Side-chain requirements for a minibinder against an Actinophytocola DUF4262 protein

A largely helical surface that mixes nonpolar and charged groups poses two problems at once: a binder must cover the nonpolar side chains closely, and it must leave the nearby charges either paired or open to water. The site considered here, on the DUF4262 domain-containing protein from Actinophytocola sp., was of this kind. All structures were predictions, and each binding outcome was computed from the modelled interface rather than measured.

Target sequence: MCEICDGKTYEQARREMFARIAEHDYTKVSVRGEEEGDVIHPGVTYSVGLWAVHSAPELIVVGARGHAYEVVDAYARRVVSGERFRSGRLYRSFFGGVPALLQEVDRNQYDEWLCSAFQLYPDGDFPVLQLVWPNCYGSWPWEPGWEHCEPQPVLTATGMPDVDLPLPRRAG

Starting binder, 75 residues: HRTAAELRAEAEELAEEVMERLREELARASGRSPAALEDHVELAEIAISKNGTRAAILVRYKNGKYRLTVVPLSQ

Predicted structure:
């Protein structure tokens, strides 16, 4: 994915990214999802710049389709205003009252999922949180039955969240 | 009322200040003098926001790592 960015294209993309960060304190990167036979490759959206400018973790959202931009913007605006978020906590303010987990992303996941962030952080030394949410049936991505939904891999070393389970379900 | 050339000139002056601060930071971390580290910090890129109010200054260290600093520009 990011492996094709090199030479003049790499420098041009980096310059444009920096100009957006200069203007907005961050920028967003989106990669469209795709289907390959029976396999669904989820799309992703993530921020770049919040760490450099505000010393706050970047945010990644996997799946979420048309909501990903709004969620990343909502997180980023709250970070810019001074709010800070912690890994392992549930938040109901990103998806219309639906509980969502903020989960620290494992550093070994960065090359696959956060490729364009390396234009700003080439050594991979930046923290990232993933916002993980349950489906409309109240199930979390690691729970039985999720295989019928668009994949939402949890970007930890194990694919499991670093919190005590089970998590609260949506109020019914 | 500010030209692109004026904004660029200010951003270049600020970039020199940023590089000097980063050399001092590196000197403190390594126990060396800033003068010995003059070639350890170099300017890689300056990008000015579309509204001309801020500049992003990218600095490259000798080890290949980057540091981005966003600074306000005079109005």
């Amino acid at each position: 994915m990011c492996e094709i960015c090199d030479g003049k294209t790499y420098e041009q993309a980096r310059r444009e990214m920096f100009a957006r960060i200069a203007e907005h304190d961050y920028t967003k990167v989106s990669v469209r999802g795709e289907e390959e036979g029976d396999v669904i490759h989820p799309g992703v959206t993530y921020s770049v710049g919040l760490w450099a400018v505000h010393s706050a973790p970047e945010l990644i959202v996997v799946g979420a389709r048309g909501h990903a931009y709004e969620v990343v913007d909502a997180y980023a605006r709250r970070v810019v205003s001074g709010e800070r978020f912690r890994s392992g906590r549930l938040y109901r303010s990103f998806f219309g009252g639906v509980p969502a987990l903020l989960q620290e992303v494992d550093r070994n996941q960065y090359d696959e999922w956060l490729c364009s962030a390396f234009q700003l952080y080439p050594d991979g030394d930046f923290p990232v949180l993933q916002l993980v949410w349950p489906n409309c049936y109240g199930s979390w991505p690691w729970e039985p039955g999720w295989e019928h939904c668009e994949p939402q891999p949890v970007l930890t070393a194990t694919g499991m969240p670093d919190v005590d389970l089970p998590l609260p379900r949506r109020a019914g | 009322h500010r030209t692109a050339a004026e904004l660029r000139a200010e951003a270049e002056e600020l970039a020199e200040e940023v590089m000097e601060r980063l050399r001092e930071e590196l000197a403190r971390a390594s126990g060396r003098s800033p003068a010995a580290l003059e070639d350890h910090v170099e300017l890689a890129e300056i990008a000015i926001s579309k509204n001309g109010t801020r500049a992003a200054i990218l600095v490259r260290y000798k080890n290949g790592k980057y540091r981005l600093t966003v600074v306000p520009l005079s109005q």

In the starting model, three binder strands lay against the target helix bearing Arg15, Phe18, Ala19 and Ala22, and the third reached a second segment around target Pro122. Each mutant was made from, and compared with, the best design up to that point, termed the reference. All substitutions were in the binder.

Tyr66Gln replaced an aromatic residue on the third strand that rested against target Pro122. Predicted binding was much stronger, and the mutant became the reference. Glutamine kept the proline contact and added a hydrogen bond to the backbone of target Gln119. Elsewhere, binder Arg54 gained a hydrogen bond to the backbone of target Glu23, while binder Leu68 lost contact with target Ala52. A flexible amide probably suited the available backbone groups better than the bulky ring had.

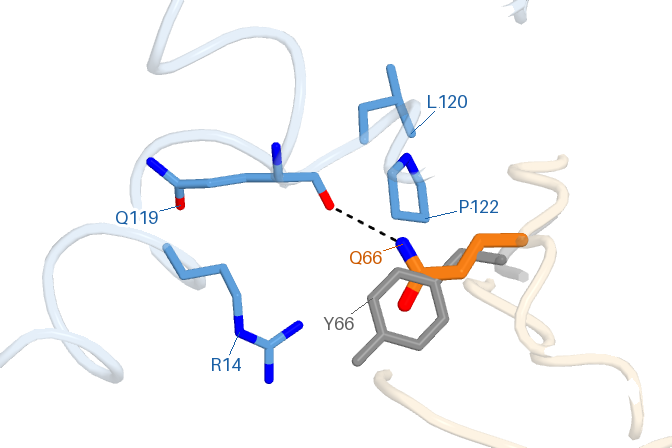
Tyr66Gln, with the old side chain in gray, the new one in orange, and target Arg14, Gln119, Leu120 and Pro122 in blue. The close-ups each come from a single predicted structure, whose polar contacts are dashed; the text goes by what most predictions agree on, which may be fewer bonds.

Ala5Glu put a negative charge in the first helix, where alanine had no lasting contact with the target. Predicted binding was essentially unchanged, and the reference was retained. Glutamate found no steady partner either, as might be expected away from the interface.

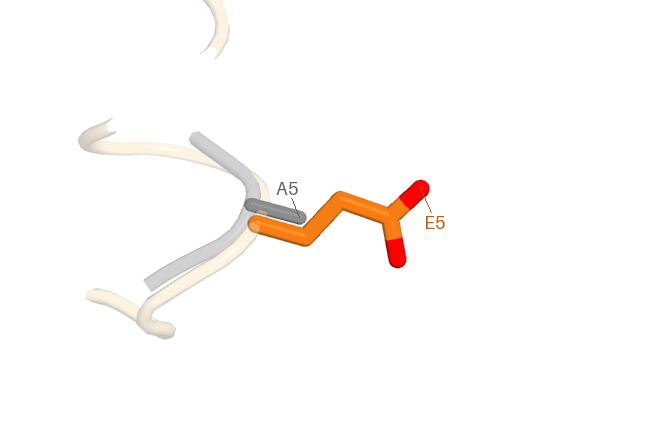
Ala5Glu, with no target residue near enough to be shown.

Leu22His altered another first-helix residue that did not engage the target. The substitution was computed to be unfavorable. Histidine also stayed clear of the target, yet binder Gln66 lost its hydrogen bond to target Gln119. The effect may have passed through the binder's own packing, although the contacts did not reveal how.

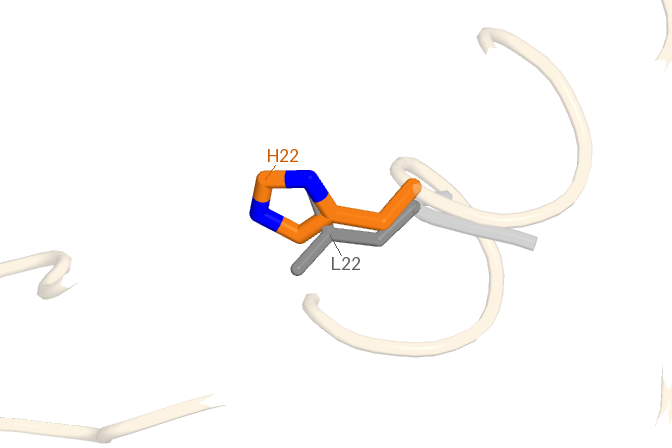
Leu22His, with no target residue within drawing range.

Ala55Gly removed a second-strand methyl group at a position that only grazed target Ala22. The mutant was predicted to bind far more weakly. Glycine kept the marginal contact, but binder Leu68 no longer lay against target Phe18. Glycine is a poor strand former and may have loosened the sheet that presented the binding residues.

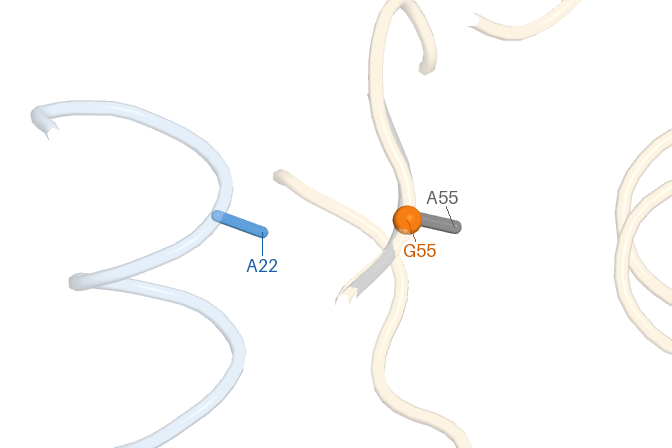
Ala55Gly beside target Ala22.

Glu45Gln neutralized a first-strand carboxylate that formed salt bridges with target Arg14 and Arg15 and leaned on target Phe18. This was predicted to impair binding severely. Glutamine preserved only the Phe18 contact, and the links from binder Gln66 to target Gln119 and from binder Leu68 to target Phe18 also disappeared. Since the two side chains are nearly the same size, the missing charge was the likely cause.

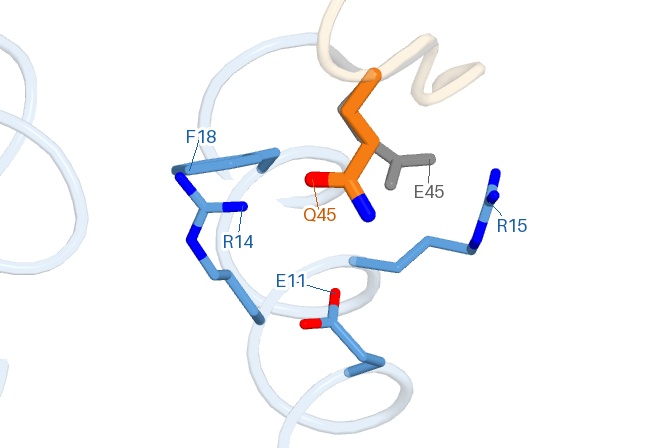
Glu45Gln with target Glu11, Arg14, Arg15 and Phe18.

Ala56Ile enlarged a second-strand residue that sat against target Phe18 and Ala22. It was computed to be strongly unfavorable. Isoleucine touched the same residues, and binder Lys50 and Leu68 gained contacts. However, binder Glu45 lost its salt bridge to target Arg15, and binder Ala47 and Arg54 lost their packing against target Ala19 and Ala22, respectively. The added bulk appeared to prevent the sheet from seating closely on the helix.

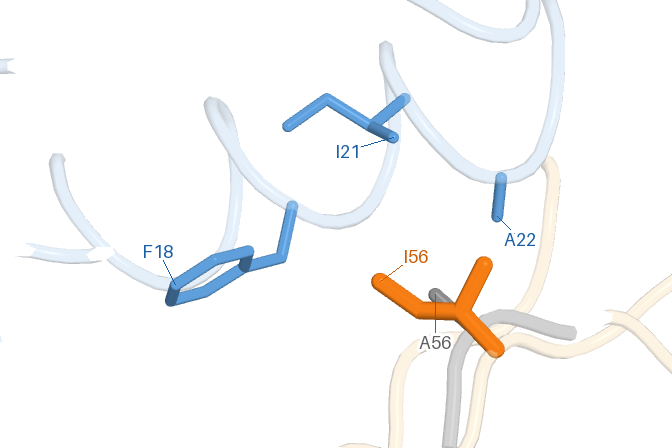
Ala56Ile with target Phe18, Ile21 and Ala22.

Arg54Ile replaced a second-strand arginine that lay on target Ala22, hydrogen-bonded to the target backbone at Ala22 and Glu23, and paired with target Asp25. Predicted binding was much weaker, and the mutant could not be placed reliably on the target. A hydrocarbon side chain can supply neither the hydrogen bonds nor the salt bridge, which plausibly accounted for the loss.

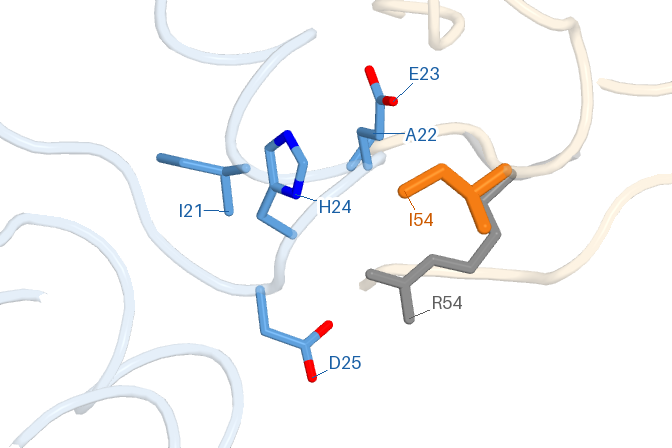
Arg54Ile laid onto the earlier design's pose, with target Ile21 through Asp25.

Arg54Lys kept a positive charge at the position that engaged target Asp25 and the nearby backbone. The substitution was expected to hurt binding greatly, and no dependable arrangement of the complex emerged. Charge alone thus seemed insufficient, perhaps because lysine's single amine cannot span several acceptors as the broad, flat guanidinium group can.

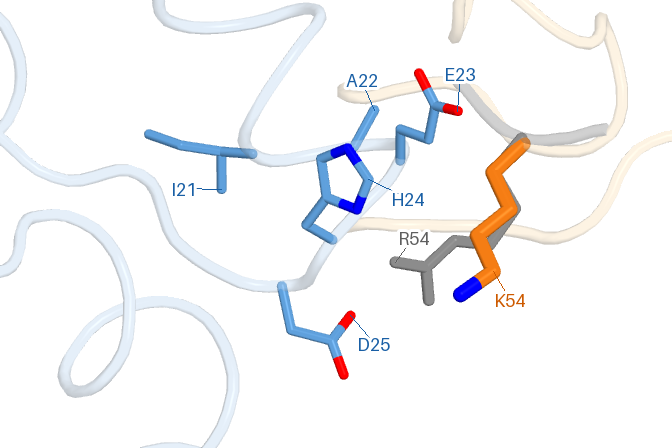
Arg54Lys with target Ile21, Ala22, Glu23, His24 and Asp25.

Lys65Arg exchanged one base for another on the third strand, where lysine formed a salt bridge with target Asp123. The mutant was predicted to bind more weakly. Arginine maintained the bridge, and the backbone of binder Lys50 gained a hydrogen bond to target Glu23, so the contacts left this result unexplained.

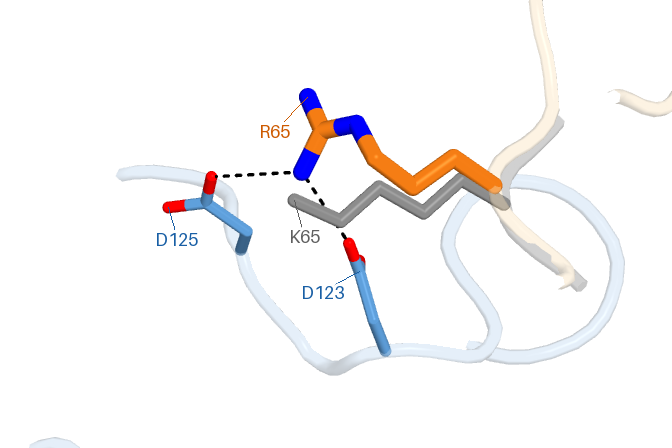
Lys65Arg near target Asp123 and Asp125.

Val70Trp introduced an indole ring in place of a third-strand valine that touched target Ala22. It was computed to be highly unfavorable, and the binding geometry became uncertain. There was probably too little room for tryptophan where the sheet met the helix.

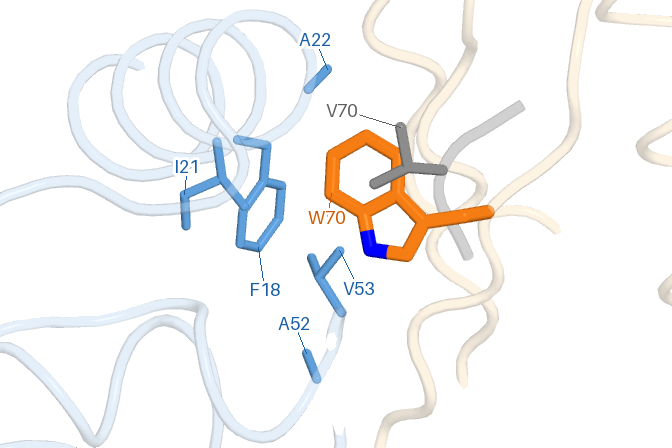
Val70Trp among target Phe18, Ile21, Ala22, Ala52 and Val53.

Leu58Lys placed a charge on the second strand, where leucine had rested on target Phe18. This was predicted to impair binding greatly, and no trustworthy complex was obtained. Lysine presumably gave poorer nonpolar cover to the ring, and its amine may have been costly to bury near target Arg14.

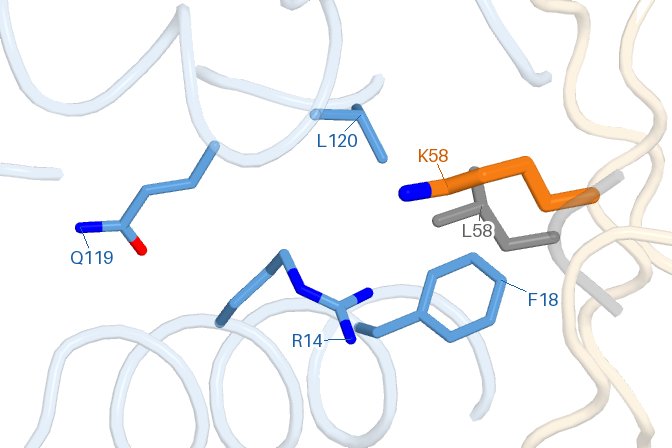
Leu58Lys with target Arg14, Phe18, Gln119 and Leu120.

Ile46Leu moved the branch point of a first-strand side chain that had no persistent target contact. The mutant was predicted to bind more tightly and became the reference, now carrying Tyr66Gln/Ile46Leu. Leucine only brushed target Arg15, while binder Leu68 regained its contact with target Ala52. A small adjustment of the sheet seemed a likelier explanation than any direct contribution from leucine.

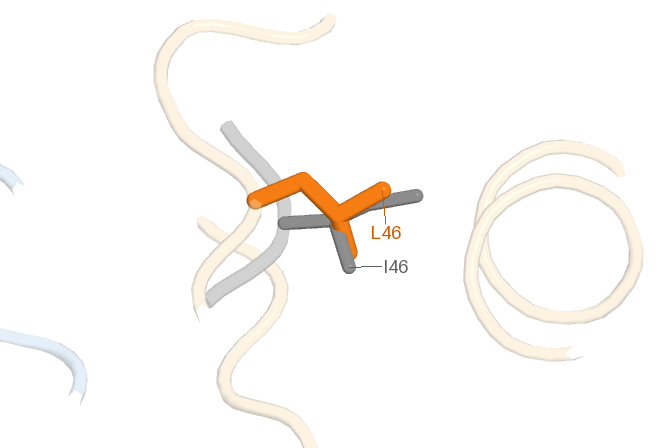
Ile46Leu, with no target residue close enough to appear.

Glu45Leu offered a nonpolar side chain where glutamate, in the new reference, bridged target Arg14 and Arg15 and lay against target Arg15 and Phe18. Predicted binding was far weaker, with no reliable placement of the binder. Leucine might have suited the aromatic ring, but it presumably left both arginines without their counter-charge.

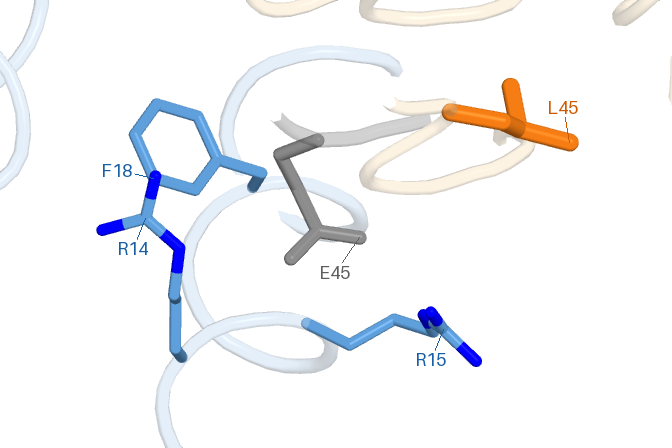
Glu45Leu laid onto the earlier design's pose, with target Arg14, Arg15 and Phe18.

Glu45Asp retained the charge facing the two target arginines and shortened the side chain by one methylene group. It was computed to be strongly unfavorable. Aspartate still paired with target Arg15 and touched Phe18, but the bridge to Arg14 was gone, as was the bond from binder Gln66 to target Gln119. Reach appeared to matter along with charge.

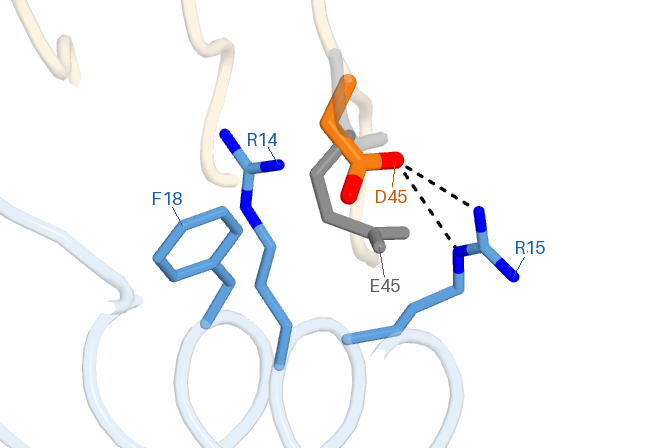
Glu45Asp facing target Arg14, Arg15 and Phe18.

Ala47Val added two methyl groups to a first-strand residue in contact with target Phe18 and Ala19. The mutant was predicted to bind much more weakly. Valine kept both contacts, but packing was lost between binder Glu45 and target Arg15 and between binder Ala56 and target Phe18. Binder Gln66 also lost a hydrogen bond to the backbone of target Leu120. As at binder position 56, a larger residue probably acted as a wedge.

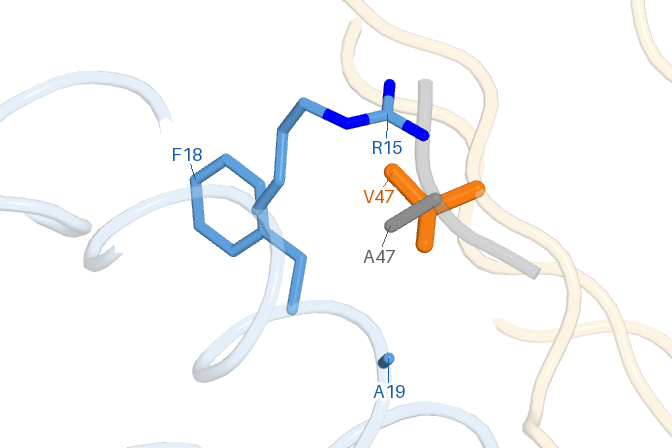
Ala47Val with target Arg15, Phe18 and Ala19.

Glu45Ala cut the partner of target Arg14 and Arg15 back to a methyl group. This was expected to hurt binding severely. Alanine touched only target Phe18, while binder Asn51 and Ala56 parted from target Glu23 and Phe18, respectively. Together with the glutamine, leucine and aspartate mutants, this suggested a need for a carboxylate able to reach both arginines.

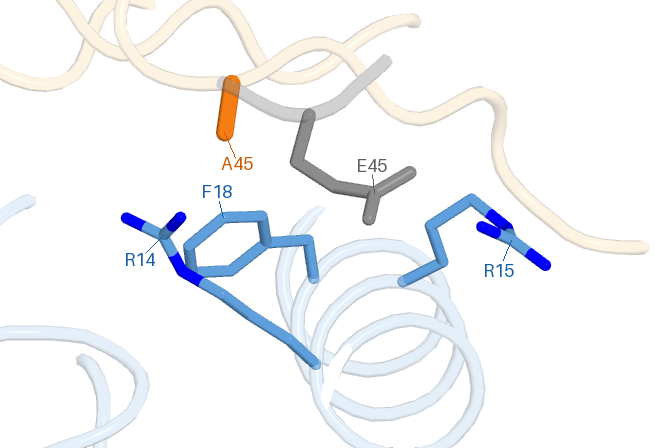
Glu45Ala beside target Arg14, Arg15 and Phe18.

Arg54Val put a small, strand-favoring residue in place of the arginine that held target Asp25 and the backbone of target Ala22. Predicted binding was much weaker, and the binder's position could not be established. The isoleucine, lysine and valine results all pointed to arginine's combination of length, charge and hydrogen-bond donors.

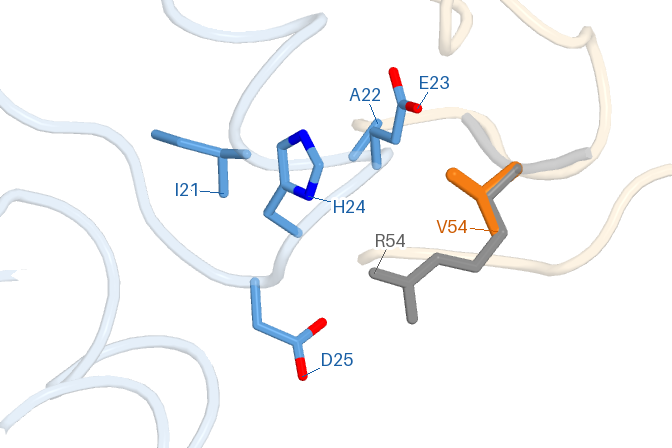
Arg54Val laid onto the earlier design's pose, alongside target Ile21 through Asp25.

The best design overall was Tyr66Gln/Ile46Leu, which was predicted to bind far more tightly than the starting binder. Its interface was modelled with confidence, although binder Arg8 lay near the like charge of target Arg15.

Final sequence: HRTAAELRAEAEELAEEVMERLREELARASGRSPAALEDHVELAELAISKNGTRAAILVRYKNGKQRLTVVPLSQ

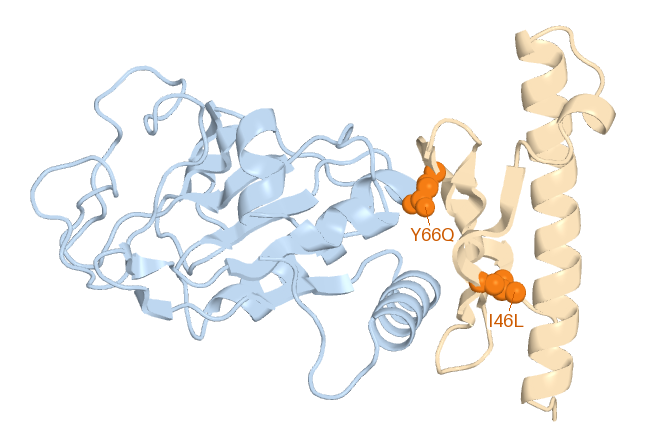
The final complex, with the target in pale blue, the binder in pale orange, and the side chains changed by Tyr66Gln/Ile46Leu as orange spheres.

Taken together, the predictions favored a close-fitting nonpolar sheet flanked by specific polar anchors. Small binder residues, Ala47 and Ala56, lay against the target patch of Phe18, Ala19 and Ala22, with the medium-sized aliphatic side chains of binder Leu58, Leu68 and Val70 around them. The preferred anchors were glutamate at binder position 45 for target Arg14 and Arg15, arginine at 54 for target Asp25 and the backbone at the helix end, and glutamine at 66 for the backbone of target Gln119 and Leu120. Lysine was preferred to arginine at binder position 65, and leucine to isoleucine at 46. The predictions argued against added bulk at binder positions 47, 56 and 70, a positive charge at 58, glycine at 55, histidine at 22, and even conservative replacement of binder Glu45 or Arg54.